Researcher: The target is the bacterial nucleoid-associated protein A2V71_04020, and the site is a glutamate-rich stretch of strands with neighbouring helices. The binder is an antibody Fv, numbered sequentially along each chain.

Target: MFDKAKQLYGLQKKARAIQKELKETEVEAKAANGLVSVVFNGEQHIQEVLIDESLLKPENKRDLEKALQQCVAEAISRVQAIASEKMKAIAGDLNIPGM

Starting design: VH: QVQLVQSGAEVAKPGTSVKLSCKASGYTFGRFYIQWVKQRPGQGLEWIGTIDPGDGDAGYAQKFQGKATLTADKSSKTVYMHLSSLASEDSAVYYCARVRIKRMGVSPYWGQGTSVTVSS VL: DIVMTQSHLSMSTSLGDPVSITCKASQDIGSRLAWYQQKPGQSPRRLIYSASIRDIGVPDRFTGSGAGTDFTFTISSVQAEDLAVYYCQQGLTDALTFGGGTKLEIK

The two are predicted to dock like this:
Amino acid sequence: MFDKAKQLYGLQKKARAIQKELKETEVEAKAANGLVSVVFNGEQHIQEVLIDESLLKPENKRDLEKALQQCVAEAISRVQAIASEKMKAIAGDLNIPGM
Amino acid sequence: QVQLVQSGAEVAKPGTSVKLSCKASGYTFGRFYIQWVKQRPGQGLEWIGTIDPGDGDAGYAQKFQGKATLTADKSSKTVYMHLSSLASEDSAVYYCARVRIKRMGVSPYWGQGTSVTVSS
Amino acid sequence: DIVMTQSHLSMSTSLGDPVSITCKASQDIGSRLAWYQQKPGQSPRRLIYSASIRDIGVPDRFTGSGAGTDFTFTISSVQAEDLAVYYCQQGLTDALTFGGGTKLEIK
């Protein structure tokens, strides 16, 4: 009875620590040979968008749109991978089977 | 593509000065800081200072106050480092690197290095 | 300026073995620490930033951990191409100081 309450409290503390760590984590994704980049935090909140001035011309509209789409997709995928790795660590520490 | 191309090797006499260059290309020059790093033969990396090329504001390690001066030329997209009163301990490879301070997630880019030899 | 200390100047290991390199900061820097690799004759390359995040294209065998003042860089299974000097660098302040470096030698 008391052992399960201690386990639940320990899980909640670890979950809060990981959430704080993800909020402070930064991930960059780049496209267009580094001329377009985005930075997300581990909670998938966008932190920064960098677009080189050379792409700020009407003839570059399609290239810029493709680069931004690629950057956002890659950043989200990378953040999800980092979050998954951290969740697996919690599951292992608490001896919880599965992902 | 982001590139930092540094000037060629220098040989100088003690007591003279040298001006090294770091030419940036492939990005908006004033959007990123440039740091300079010293590495003596067989020694580690040593931070010299950092410049904001947008406004020319620069900060230096205490050891390099009065030794190194960083400037930027926006028209040529080039950062310069002037080393004064050269001595044998100034013989080293000097690197420039593009960084974005406060955003560690943003990848740095490094120049190829410039060798300075102070012959006595 | 924040002083970064790597206590070992060199370490020797065998191919396939794990190795860990430590770094201490003179003050609390949170997780704002990078690990650099420099191979002979080359410019430094960043492998890890924010103490534990691998840069794109960095193999999984390179890991980083720690926070505050104590940091560890680990290669889980050393490869021949890992012959290099490894540096920590703090990223808390504009004075981006480096540790003294740790040379990895492969027997």

Modeller: Every structure and outcome here reflects a computed view of the interface rather than a laboratory measurement. The starting design, the current lead, sets its CDR-H3 loop against target Glu26, Glu28 and Glu48.

Researcher: What does heavy-chain V106N + light-chain Y49R+D55S do to predicted binding?

Modeller: Predicted binding becomes far weaker. Heavy-chain Val106 normally rests against target Glu28, and light-chain Tyr49 hydrogen-bonds to target Glu26's backbone, while light-chain Asp55 has no lasting contact. The mutant cannot be placed reliably, so no single replacement takes the blame.

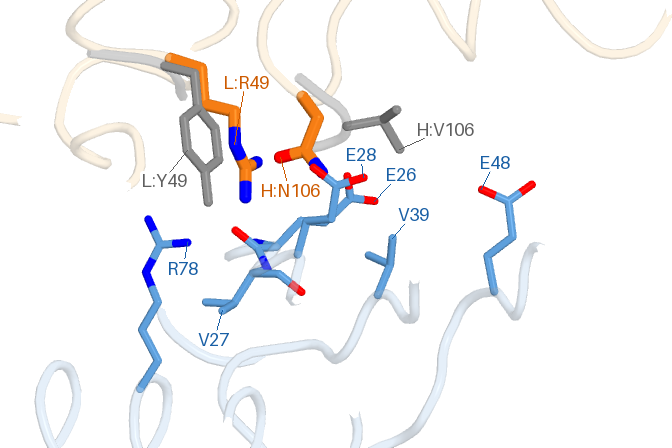
Light-chain Y49R and heavy-chain V106N overlaid on the earlier pose, with old side chains gray, new ones orange and target residues, including Glu26 and Glu28, blue. The close-ups each come from a single predicted structure, whose polar contacts are dashed; some don't hold up in repeat predictions, and the text doesn't count them.

Researcher: How does heavy-chain R103V+G105S + light-chain Y49L affect modelled binding strength?

Modeller: Modelled strength drops sharply, and no dependable pose emerges. Valine cannot reproduce heavy-chain Arg103's salt bridge to target Glu26, nor leucine the tyrosine's hydrogen bond. Heavy-chain Gly105 only grazes the target beforehand.

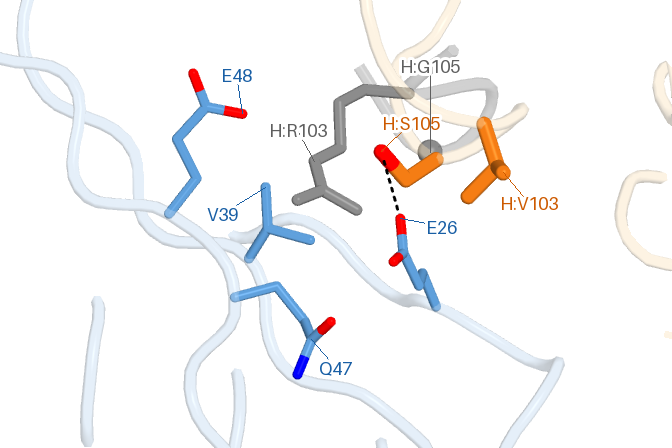
Heavy-chain R103V+G105S with target Glu26, Val39, Gln47 and Glu48.

Researcher: True or false: heavy-chain Y109L + light-chain Y49H+I53A weakens predicted binding.

Modeller: True, it is predicted to be weaker. The new arrangement is uncertain, but leucine lacks the hydroxyl linking heavy-chain Tyr109 to target Lys30. Alanine offers less than light-chain Ile53 against target Thr25 and Ile82, and histidine may fall short of target Glu26.

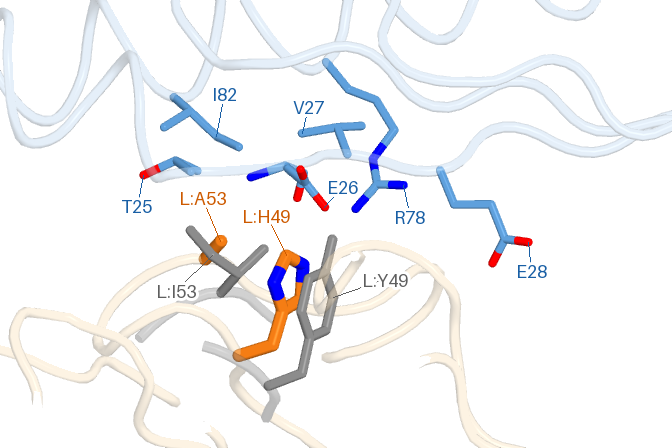
Light-chain Y49H+I53A with target Thr25, Glu26 and Ile82.

Researcher: Does heavy-chain M104T+V106P + light-chain R54T lose predicted affinity?

Modeller: No, it gains predicted affinity and becomes the current lead. The pose shifts. Where methionine only brushes target Glu26, heavy-chain Thr104 forms backbone-to-backbone hydrogen bonds with target Glu24 and Glu26. Heavy-chain Pro106 adds packing against target Val39, and heavy-chain Arg100 gains a salt bridge to target Glu26. Light-chain Thr54 keeps the backbone bond to target Arg78 but gives up arginine's bridge to target Glu85. Proline may steady the loop for backbone pairing, though its effect is not isolated.

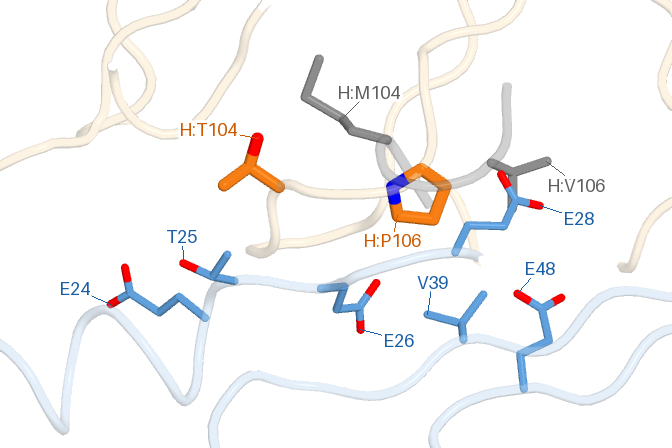
Heavy-chain M104T+V106P with target Glu24, Glu26, Glu28 and Val39.

Researcher: What follows from heavy-chain R31H+F32Y + light-chain G30R?

Modeller: Computed binding strengthens, making this the current lead. Previously these positions hardly engage the target. Now heavy-chain Tyr32 lies against target Glu48 and hydrogen-bonds to it, with heavy-chain His31 nearby. Light-chain Arg30 forms a salt bridge with target Glu24, though it approaches the like-charged target Lys20. These gains plausibly outweigh heavy-chain Arg100's lost bridge to target Glu48.

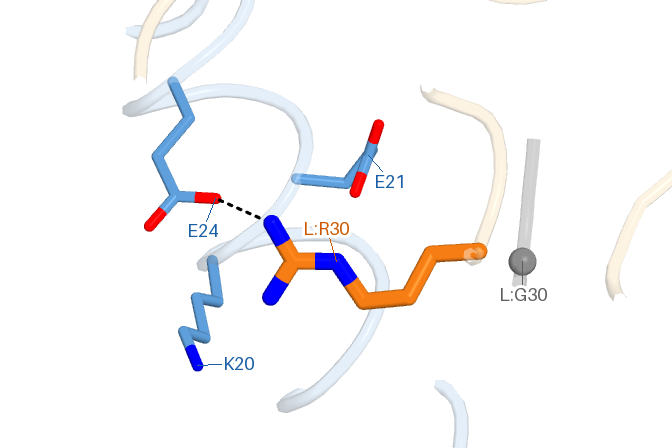
Light-chain G30R with target Lys20, Glu21 and Glu24.

Researcher: What is the impact of heavy-chain G26S+Y109H + light-chain S50G?

Modeller: Expected binding strength decreases. Heavy-chain His109, shorter than tyrosine, loses the bond to target Lys30, and the other replacements drop faint contacts with target Leu50 and Thr25. Heavy-chain Tyr32 also leaves target Glu48.

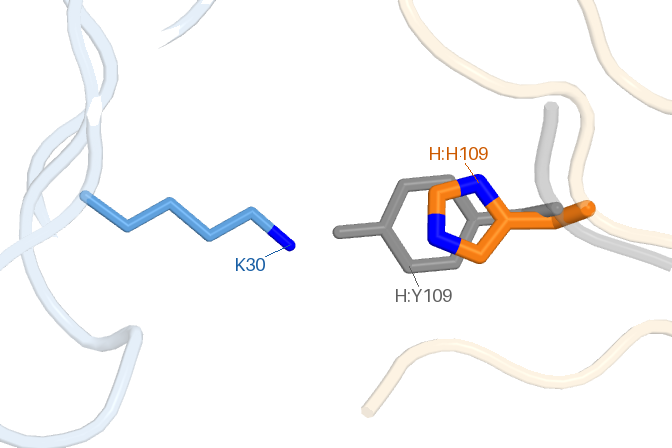
Heavy-chain Y109H with target Lys30.

Researcher: True or false: heavy-chain R103N + light-chain R32H+Y49P makes a weaker predicted binder.

Modeller: True, much weaker in the prediction. Heavy-chain Asn103 loses arginine's contacts with target Glu24, Glu26 and Gln47. Light-chain His32 gives up a salt bridge to target Glu24, and light-chain Pro49 the bond to target Glu26. Heavy-chain Thr104's backbone pairing also disappears, although heavy-chain Gly105 takes over part of it.

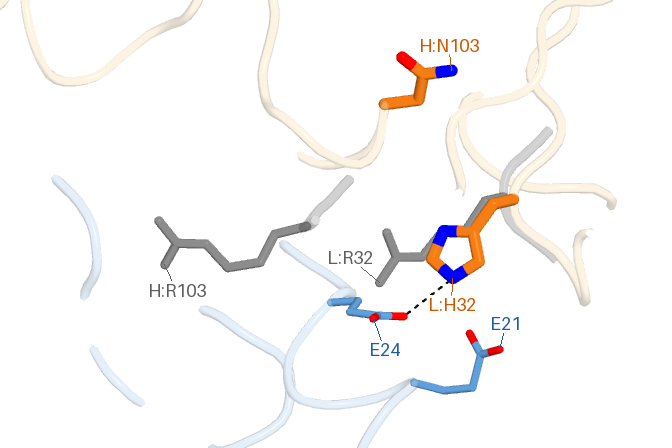
Heavy-chain R103N and light-chain R32H with target Glu21 and Glu24, the old binder overlaid on the new pose.

Researcher: Does heavy-chain Y32H+T104Y + light-chain I56E lose modelled affinity?

Modeller: Yes, the modelled loss is large. Heavy-chain His32 preserves the contacts with target Glu48, but heavy-chain Tyr104 loses the backbone pairing. Light-chain Glu56 exchanges isoleucine's packing along target Glu28, Ala29 and Lys30 for a probably repulsive approach to target Glu74.

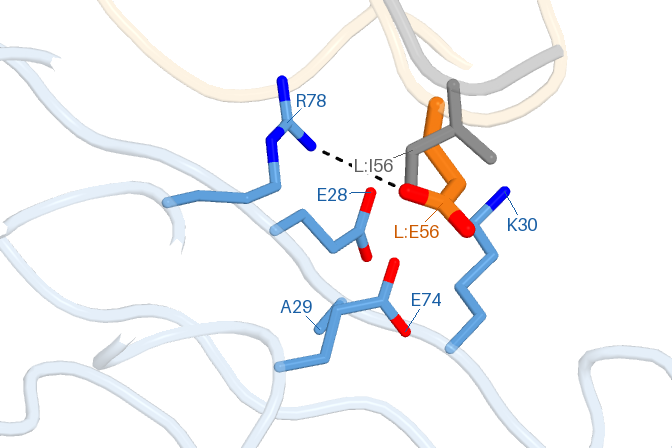
Light-chain I56E with target Glu28, Ala29, Lys30 and Glu74.

Researcher: What consequence does heavy-chain R103M+T104L + light-chain S31R have?

Modeller: Predicted binding becomes far weaker, without a trustworthy pose. Methionine lacks arginine's charge for target Glu26, and leucine may disturb the adjacent backbone pairing. Adding arginine where light-chain Ser31 skims target Glu21 does not rescue the mutant.

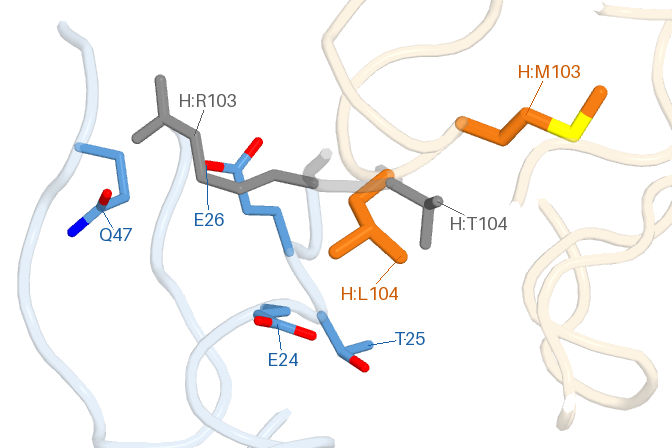
Heavy-chain R103M+T104L overlaid on the earlier pose, with target Glu24, Glu26 and Gln47.

Researcher: How does heavy-chain R103P+T104P+P106V affect computed binding strength?

Modeller: Computed strength decreases. Heavy-chain Pro103 still lies against the target but loses the salt bridge to target Glu26 and the bond to target Gln47. Heavy-chain Pro104, lacking an amide hydrogen, pairs with target Glu26 but no longer Glu24. Heavy-chain Val106 retains only the packing with target Val39.

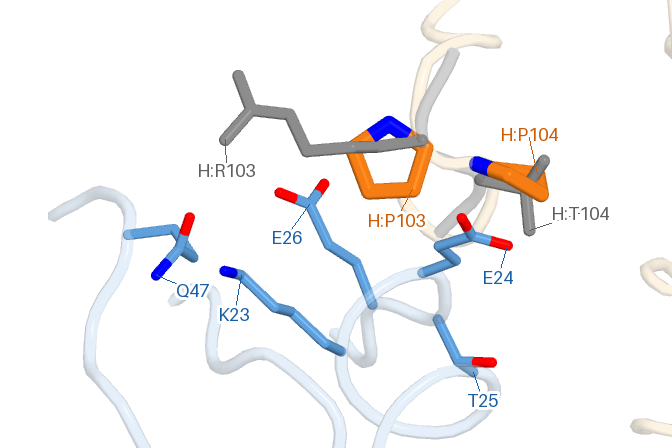
Heavy-chain R103P+T104P with target Glu24, Thr25, Glu26 and Gln47.

Researcher: True or false: heavy-chain Y27F+R103H + light-chain Y49N weakens expected binding.

Modeller: True, the expected weakening is large. Heavy-chain His103 merely brushes target Glu24, light-chain Asn49 loses the bond to target Glu26, and heavy-chain Thr104's backbone pairing goes too. Both shorter side chains probably lack reach. Heavy-chain Phe27 sheds only a marginal contact with target Leu50.

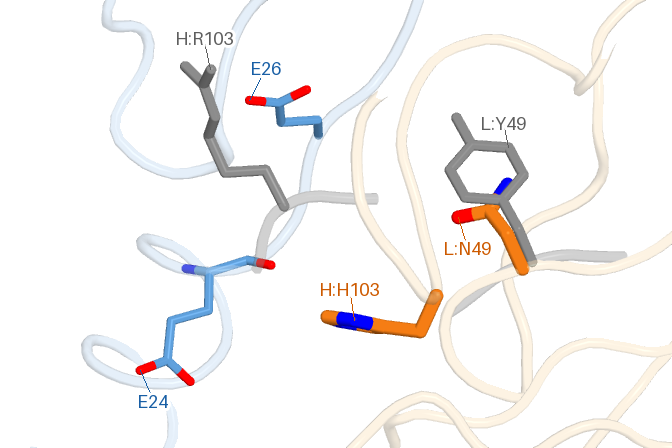
Heavy-chain R103H and light-chain Y49N with target Glu24 and Glu26, the old binder overlaid on the new pose.

Researcher: Does heavy-chain Y33S+I101V+S107T lose predicted affinity?

Modeller: No, predicted affinity rises, and this becomes the current lead. Heavy-chain Thr107 keeps serine's backbone bond to target Glu28 and adds a side-chain bond, while heavy-chain His31 gains a hydrogen bond to target Glu48. Heavy-chain positions 33 and 101 make no persistent contact before or after, but could influence loop shape.

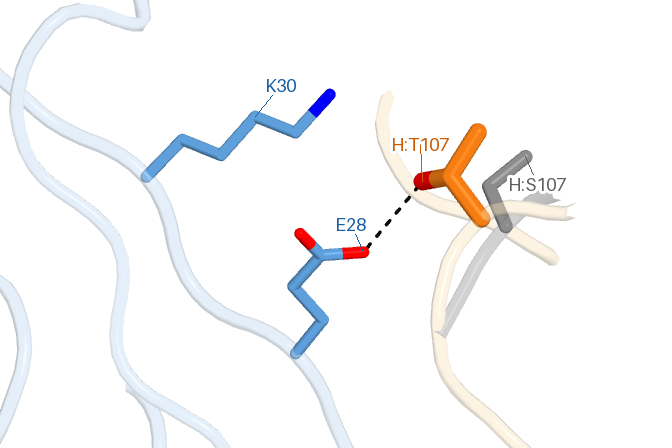
Heavy-chain S107T with target Glu28 and Lys30.

Researcher: What does heavy-chain K102S+R103H + light-chain D94S do?

Modeller: Modelled binding becomes much weaker, and the placement is unresolved. Heavy-chain Lys102 only grazes target Glu24, and light-chain Asp94 has no steady partner. Losing heavy-chain Arg103's contacts, and positive charge generally, is a plausible cause.

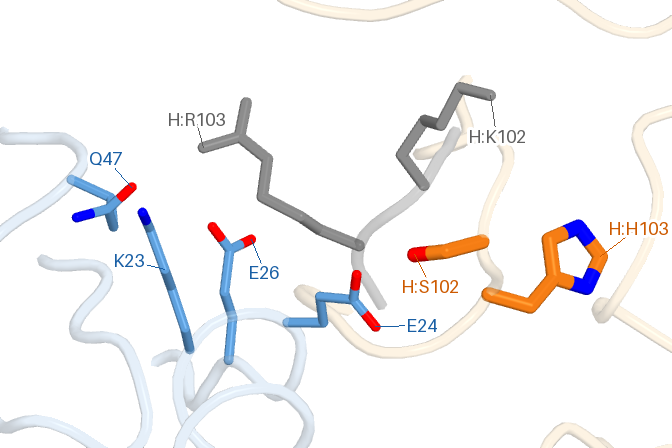
Heavy-chain K102S+R103H overlaid on the earlier pose, with target Glu24, Glu26 and Gln47.

Researcher: What is the impact of heavy-chain K102S + light-chain L92Y+A95P?

Modeller: Predicted strength falls steeply, again with no reliable pose. The contacts do not explain this: neither light-chain position engages the target in the current lead, and the lysine scarcely does. Lost charge or altered loop shape could matter.

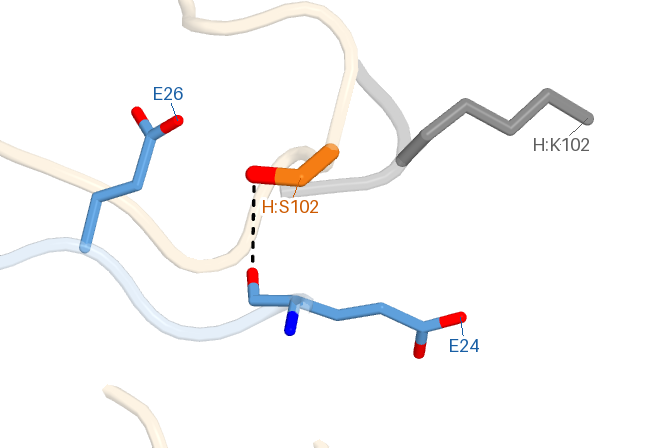
Heavy-chain K102S with target Glu24 and Glu26.

Researcher: True or false: heavy-chain D52N+T107S + light-chain T93S weakens computed binding.

Modeller: False; computed binding barely shifts, and the current lead stays. Heavy-chain Ser107 keeps threonine's bonds to target Glu28, and the other positions remain uninvolved. Either hydroxyl seems sufficient, so threonine alone may not explain the earlier gain.

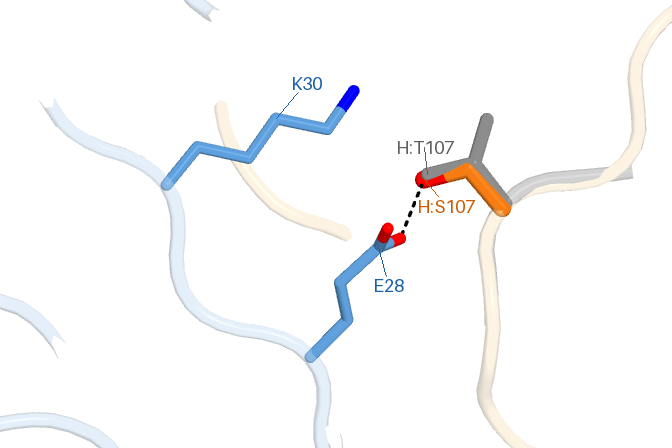
Heavy-chain T107S with target Glu28 and Lys30.

Researcher: Does heavy-chain G105I + light-chain S50R+T54Y lose expected affinity?

Modeller: Yes, a large loss is expected. Heavy-chain Gly105 and light-chain Ser50 lightly touch target Glu26 and Thr25 respectively, and light-chain Thr54 has a backbone bond to target Arg78. Bulkier residues may crowd these spots, but the mutant's pose is too uncertain to tell.

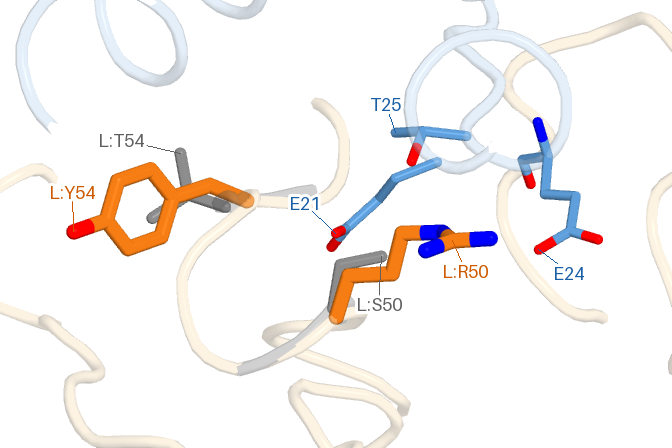
Light-chain S50R+T54Y overlaid on the earlier pose, with target Glu21, Glu24 and Thr25.

Researcher: What follows from heavy-chain Y32F+P106D + light-chain Y49W?

Modeller: Predicted binding becomes far weaker, and the pose moves. Heavy-chain Asp106 trades proline's packing for a bond to target Glu28's backbone, bringing like charges together. Heavy-chain Phe32 leaves target Glu48 for Glu28, and light-chain Trp49 rests against target Thr25 and Ile82 instead of bonding to Glu26.

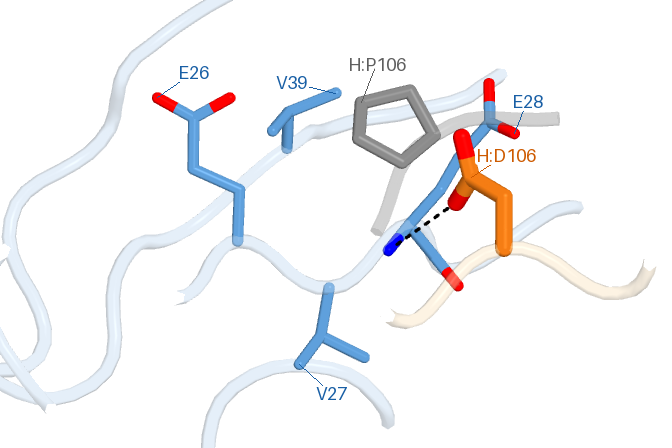
Heavy-chain P106D with target Glu26, Glu28 and Val39.

Researcher: Which design is best overall?

Modeller: The one carrying heavy-chain R31H+F32Y+Y33S+I101V+M104T+V106P+S107T + light-chain G30R+R54T. It is predicted to bind far better than the start, with moderate confidence in its interface.

Its sequence: VH: QVQLVQSGAEVAKPGTSVKLSCKASGYTFGHYSIQWVKQRPGQGLEWIGTIDPGDGDAGYAQKFQGKATLTADKSSKTVYMHLSSLASEDSAVYYCARVRVKRTGPTPYWGQGTSVTVSS VL: DIVMTQSHLSMSTSLGDPVSITCKASQDIRSRLAWYQQKPGQSPRRLIYSASITDIGVPDRFTGSGAGTDFTFTISSVQAEDLAVYYCQQGLTDALTFGGGTKLEIK

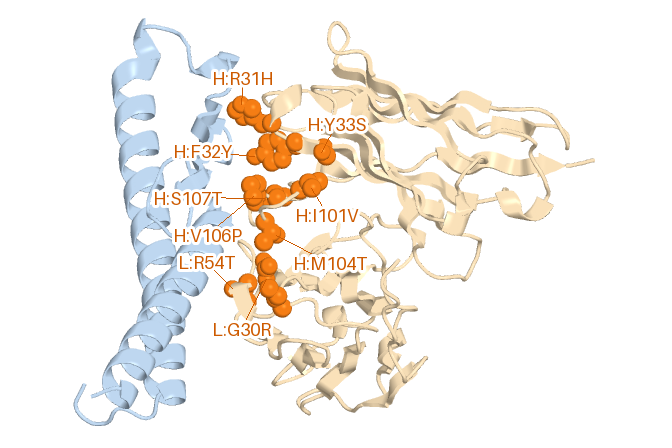
The final complex, with the target pale blue, the binder pale orange and side chains that differ from the start as orange spheres.

Researcher: What does this target want from a binder?

Modeller: The predictions favor long positive side chains facing its glutamates: heavy-chain Arg100 and Arg103 at target Glu26, and light-chain Arg30 and Arg32 at target Glu24. They favor a CDR-H3 that pairs backbones through heavy-chain Thr104, stays small at Gly105 and sets Pro106 against target Val39.

Hydroxyls supply further bonds: heavy-chain Tyr32 to target Glu48, heavy-chain Thr107 or Ser107 to target Glu28, heavy-chain Tyr109 to target Lys30, and light-chain Tyr49 to target Glu26's backbone. Light-chain Ile53 and Ile56 add nonpolar packing.

Because replacements come in groups, individual roles remain inferences. Still, the predictions disfavor every mutant that replaces heavy-chain Lys102, Arg103 or Tyr109, or light-chain Tyr49. They also argue against bulk at heavy-chain positions 104 and 105, and against negative charge at heavy-chain 106 or light-chain 56 beside this acidic surface.